The target, a ProQ/FINO family protein from Methylobacterium: MPAPVMTAETAALSAPETARPRAKPAQSLRLWTRSRGPVVARGSVLERARELNALLLAPIGVLPAAEGEPVRPFRIGIGAEIVARRRPEVEIDTCKRAIRDYSRSFTYRFATAQPDAMRHDLGGHPVEPVSDADRRFAQHSCQVDQERSRRRKAAALAEAAMSGIEPGSAGAHAPAEAVRR

The starting design, a 66-residue minibinder: MKTEREKEILEKFKDDFSLVYLENLLDVVSKSEDKEENLYFLEDLLERYKDADIKEKIIEKYEKEN

Modelled complex:
Amino acid sequence: MPAPVMTAETAALSAPETARPRAKPAQSLRLWTRSRGPVVARGSVLERARELNALLLAPIGVLPAAEGEPVRPFRIGIGAEIVARRRPEVEIDTCKRAIRDYSRSFTYRFATAQPDAMRHDLGGHPVEPVSDADRRFAQHSCQVDQERSRRRKAAALAEAAMSGIEPGSAGAHAPAEAVRR
Amino acid sequence: MKTEREKEILEKFKDDFSLVYLENLLDVVSKSEDKEENLYFLEDLLERYKDADIKEKIIEKYEKEN
């Protein structure tokens, strides 16, 4: 969705300057104010959710089991509850790593950063909003990943222009831009 | 007041990132409800990007916005 042409910001710049650089992408550290709606699982975040569920005696409702199911941020302290449900042959550290791999994903942190984001219990029921401080950190971590992806894309385009090779020749997959969606 | 863990992160990365950036992120995490996990993720984030060509741009934007 194209950003609205930042009409309010353009109007605020009524000073008679001949050239103002185009407004930068939303790289601000201010909290996002517009909800995307439900952030849903696909690709690697879904795979990580399935890997975590496979370590448990039974699947837990907070994790997506199929593509299109929502990614639900965890309630504070849920890690101990998840670890307590691991299969007997699974080491604690193996389970903790799978929890962190899932919750570290871009899609999980993007879900956590939404203005209407909730934390959920093991059953997948909302229990409290994500705090502003937690949203701010999650948003910042997403913006770092987005900036890295944008920079790699720009470098690939510049390199292709220097060599005459079409940028994104493997373009059916956008690996850097699809980081942890 | 910084915890032992926060002091470790600050000391580990003080030569890689500006003090303003590090202290502002530590302040955000210190107010976080998910503090232990966010400190872990902050350390992981800083480690992954300390040598990246983007860190100066991110630091500049963070300081400008805060």

The site centered on a target helix carrying A133, D134, F137, H140 and V144. Binder V29, F41 and L42 gathered around target F137, while binder S32 and N38 hydrogen-bonded to target D134. Charged target residues lined the edges, including R100, R104, E147, R148 and R151. All structures and binding effects here came from computation, not measurement.

With L25Y and K61Y, the binder was predicted to grip the target more loosely than the starting design did. Binder L25 had rested on target H140, and K61 on target Q27. The mutant could not be placed reliably, so whether either tyrosine was too bulky remained unclear.

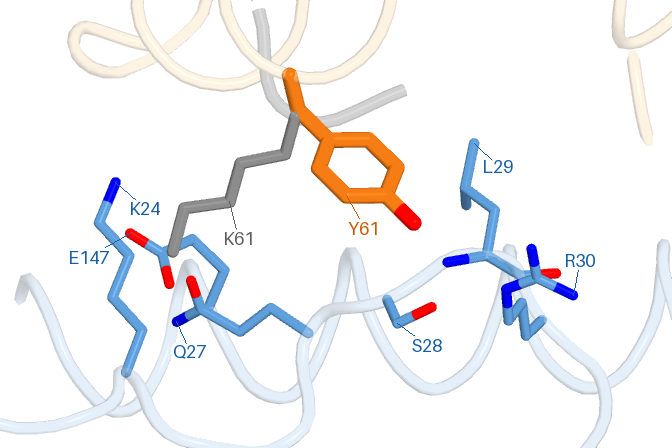
K61Y overlaid on the earlier pose near target Q27, with the old side chain gray, the new one orange and target residues blue. Throughout, dashed lines are the polar contacts of just the one model drawn; the discussion ignores those that don't recur across predictions.

V28I, K31D and E65Y were together computed to be unfavorable. Binder V28 had packed against target A133, which K31 only grazed, and E65 had hydrogen-bonded to target S28. Losing that bond may have mattered, but no dependable complex emerged to show it.

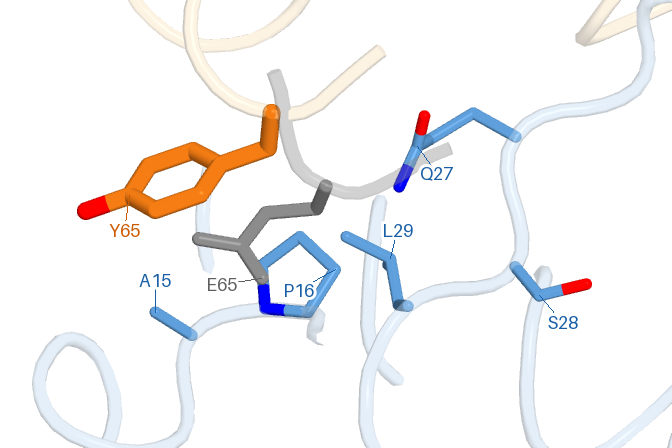
E65Y beside target Q27, S28 and L29.

Relative to the start, N38H, Y49L and Y62W were predicted to strongly disfavor complex formation. Binder N38 had bonded to target D134 while touching F137; the two tyrosines had met target V144 and L29. The new pose was uncertain, though histidine might fit poorly where a small amide served two neighbors.

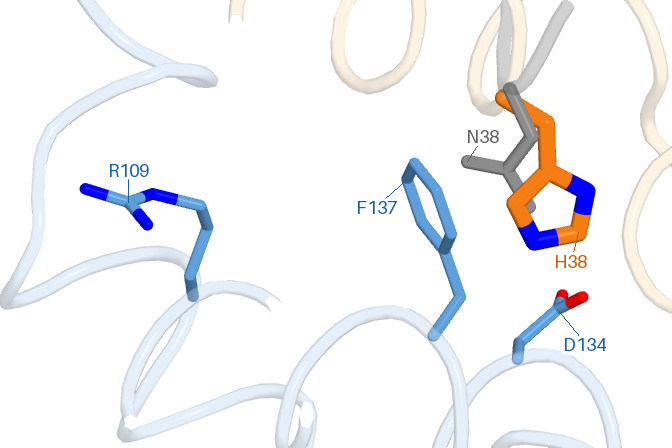
N38H among target R109, D134 and F137.

Once E33R and I58S were made, the modelled grip was about as tight as before, and the starting design stayed. Binder R33 turned a repulsion from target E128 into a salt bridge, but S58 gave up isoleucine's packing on target V144 and E147. The pose shifted and binder I54 lost its packing too, so gains and losses may have cancelled.

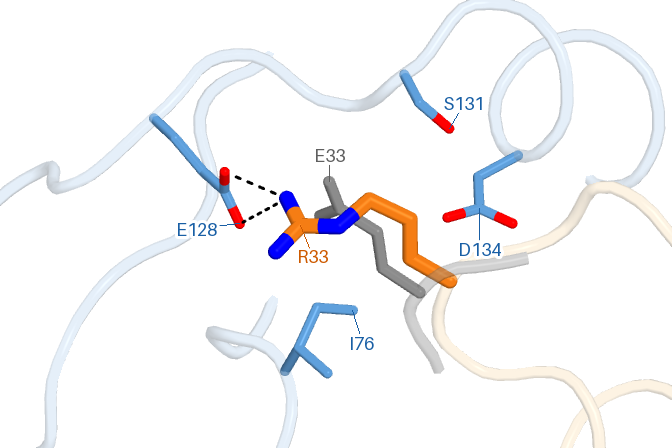
E33R near target I76, E128 and D134.

The combination of K2Y, F41L and Y49L was computed to be favorable and became the best design so far. Binder position 2 had no lasting target contact in either form. L41 still met target R104 and F137 but lost R109, and binder L49 only brushed target V144. Elsewhere, binder K57 left the like-charged target R151 and settled against target E147, while binder R48 approached target R109. These mixed changes did not clearly explain the gain.

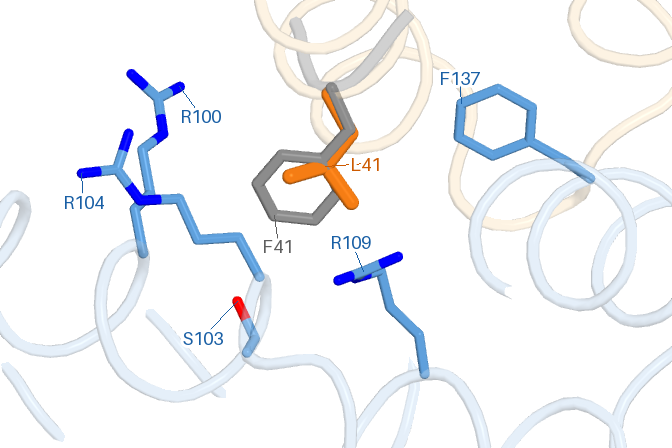
F41L facing target R104, R109 and F137.

Against this new background, E33K, L41R and K57D were predicted to hinder complex formation severely. Binder E33 had lain on target I76, L41 on target R104 and F137, and K57 had formed a salt bridge with target E147. No reliable pose resulted, but two repulsions were plausible: arginine beside target R104, and aspartate beside target E147.

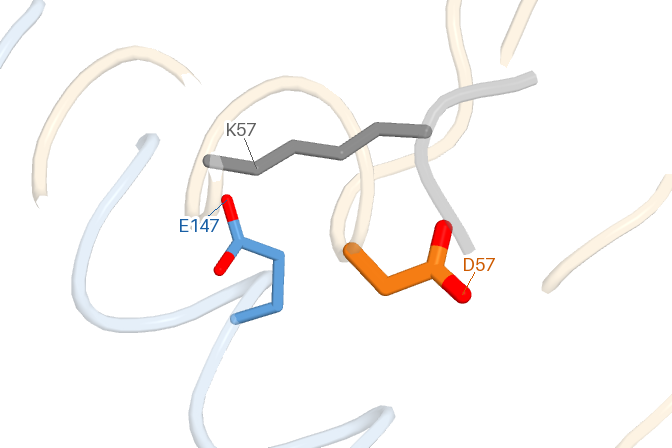
K57D overlaid on the earlier pose next to target E147.

With L25I and Y62F, the binder was expected to hold the target far more loosely than the best design so far. Both original residues had leaned on target H140, and the mutant had no trustworthy placement. Even conservative mutations matter: isoleucine branches closer to the backbone than leucine, and phenylalanine lacks tyrosine's hydroxyl.

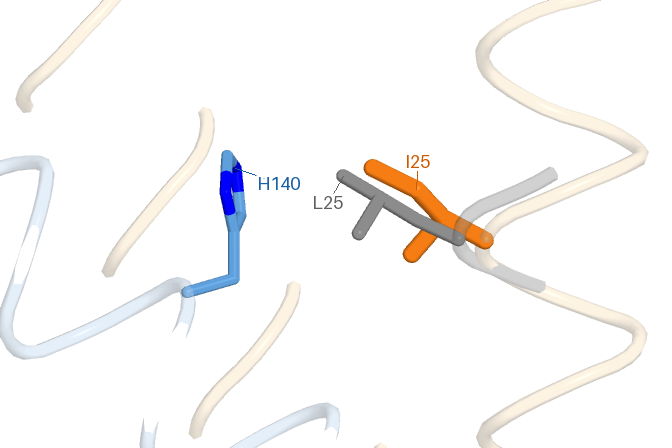
L25I overlaid on the earlier pose next to target H140.

The computed effect of S32Y and Y40T was highly unfavorable. Binder S32 had hydrogen-bonded from a loop to target D134, and Y40 had lain against target R100. The new contacts were unresolved, but a large ring probably could not reproduce serine's close bond, and threonine may have fallen short of the arginine.

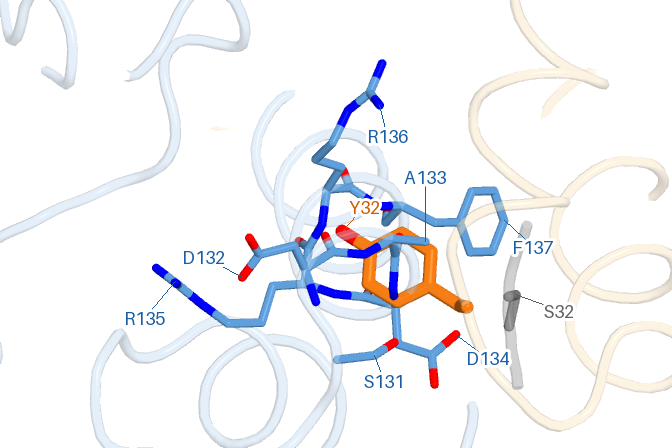
S32Y overlaid on the earlier pose near target A133, D134 and F137.

V29L, K31I and R48E seemed, in the prediction, to work strongly against complex formation. Binder V29 had packed against target F137, K31 had skimmed target A133, and R48 had paired with target D145 despite nearby arginines. Crowding at the phenylalanine or repulsion from the aspartate could have contributed, though the pose was too uncertain to tell.

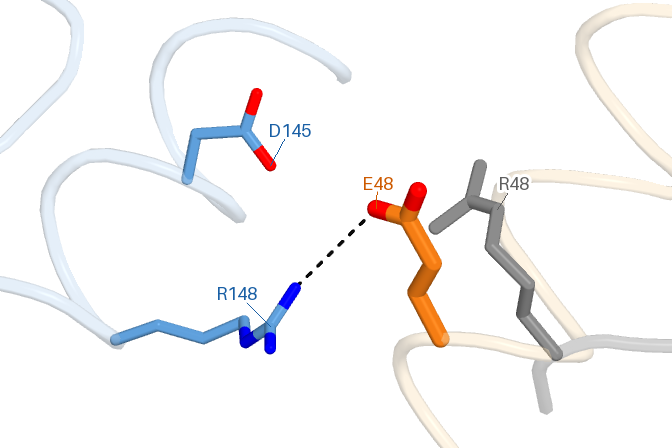
R48E near target D145 and R148.

After E37I and L41F, the predicted grip roughly matched that of the best design so far, which was retained. Binder I37 lost glutamate's salt bridge to target R100, while F41 added target S103 to its contacts with target R104 and F137. Broader packing may have offset the missing charge pair.

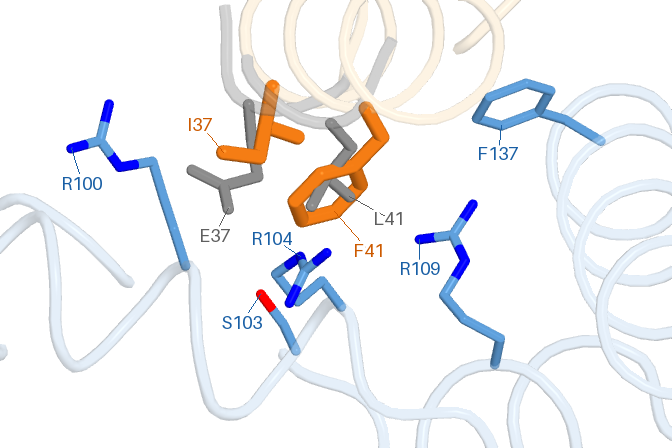
L41F and E37I with target R100, S103, R104 and F137.

Pairing L41F with K57E was computed to be highly favorable, and both mutations were carried forward. In a shifted pose, binder F41 reached target R100 and R109 as well as R104 and F137; a flat ring suits both arginine faces and aromatic neighbors. Binder E57 traded a salt bridge with target E147 for one with target R151, although it stayed near that glutamate. Binder D53 also gained a backbone hydrogen bond with target R151. Neither mutation could take sole credit.

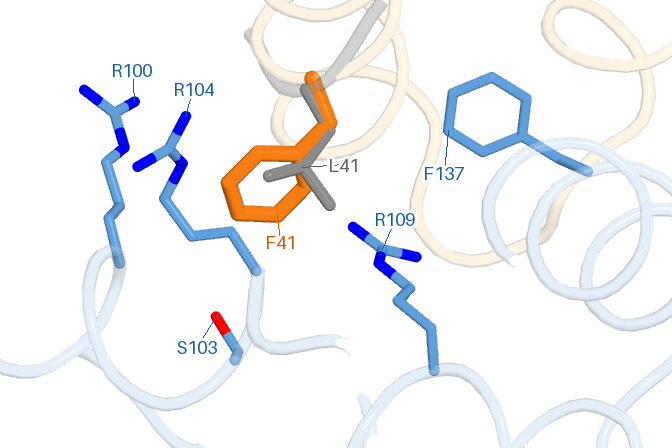
L41F among target R100, R104, R109 and F137.

Relative to that design, V29M, D44Y and D53E were predicted to greatly disfavor the complex. Binder V29 had touched target F137, while D44 and D53 had formed salt bridges with target R104 and R151, respectively. Tyrosine removed a charge and the other mutations lengthened side chains, but without a credible pose the cause stayed open.

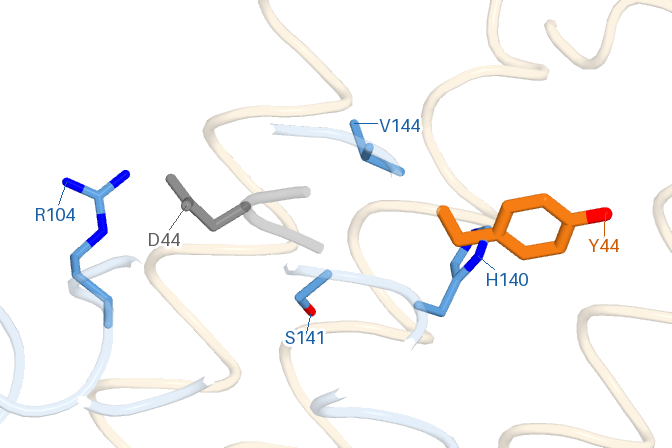
D44Y overlaid on the earlier pose near target R104 and S141.

Once D27M and S32E were introduced, the modelled grip was far looser. Binder D27 had made no consistent target contact, whereas S32 had bonded to target D134. The mutant's placement was unreliable, but setting a glutamate against that aspartate was a likely liability.

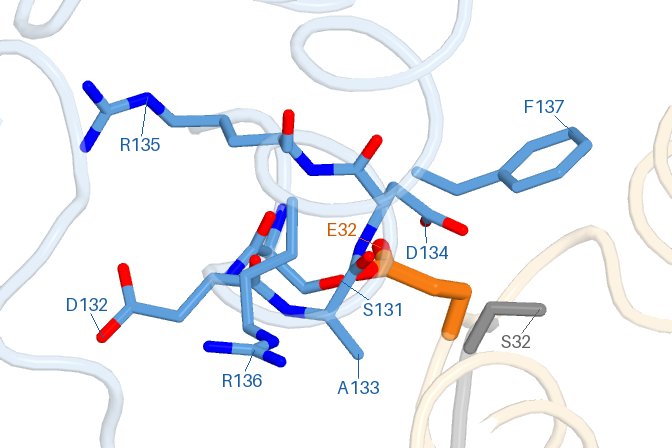
S32E overlaid on the earlier pose near target A133 and D134.

L19D, E37I and E65Y were unfavorable in the calculation. Binder position 19 still lacked a stable target contact. I37 replaced the salt bridge to target R100 with packing, and binder F41 lost touch with that arginine. Binder Y65 met target L29, where glutamate had made a backbone hydrogen bond with target R30. The new packing perhaps failed to repay the lost polar contacts.

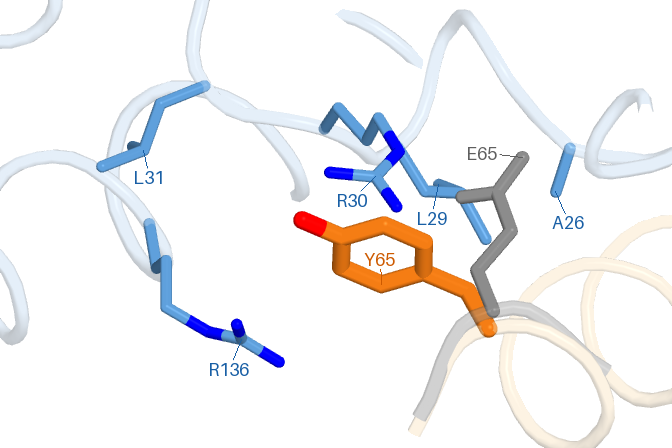
E65Y near target L29 and R30, with the old binder overlaid on the new pose.

Compared with the best design so far, R48S, E57K and N66H were predicted to favor complex formation, and were kept. Binder S48 gave up a salt bridge to target D145 but replaced repulsion from target R148 with a hydrogen bond. Binder K57 paired with target E147 again, while H66 lost asparagine's bonds to target K24 and R136. Binder E37 also gained a salt bridge to target R104. Better charge matching may have outweighed the losses.

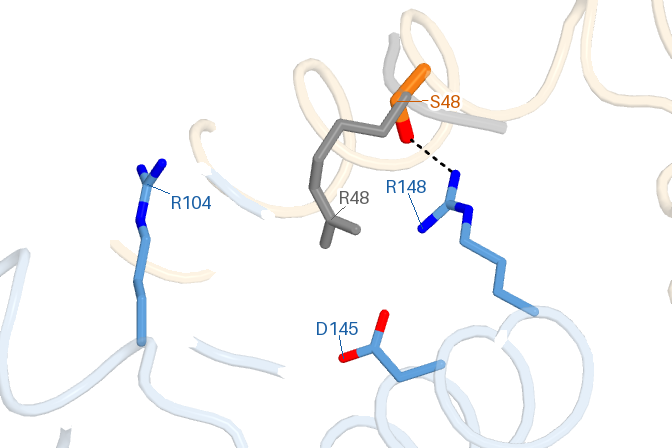
R48S near target R104, D145 and R148.

That mutant was the best overall, with predicted binding far better than the start's. Positions 41 and 57 had returned to their original residues, leaving K2Y, R48S, Y49L and N66H as the net mutations.

The final sequence: MYTEREKEILEKFKDDFSLVYLENLLDVVSKSEDKEENLYFLEDLLESLKDADIKEKIIEKYEKEH

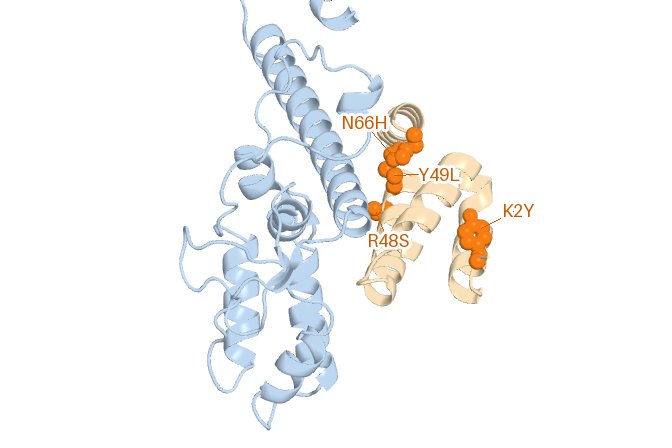
The whole final complex, with the target pale blue, the binder pale orange and side chains that differ from the start as orange spheres.

For this target, the predictions favored a nonpolar center: binder V28, V29, L42 and probably an aromatic residue at 41 around target F137, binder Y21, L25 and Y62 against target H140, and binder L45 and I58 over target V144. They favored small hydrogen-bonding side chains, S32 and N38, facing target D134. At the rim, the preferred design offered acids at 37 and 44 to target R104, an acid at 53 to target R151, and serine at 48 to target R148. Position 57 found a partner with either lysine or glutamate.

The predictions argued against bulky or acidic residues at 32, larger ones at 29, replacing L25, and placing arginine at 41 among the target's own arginines. Because the mutations always came in groups, each of these preferences remained an inference.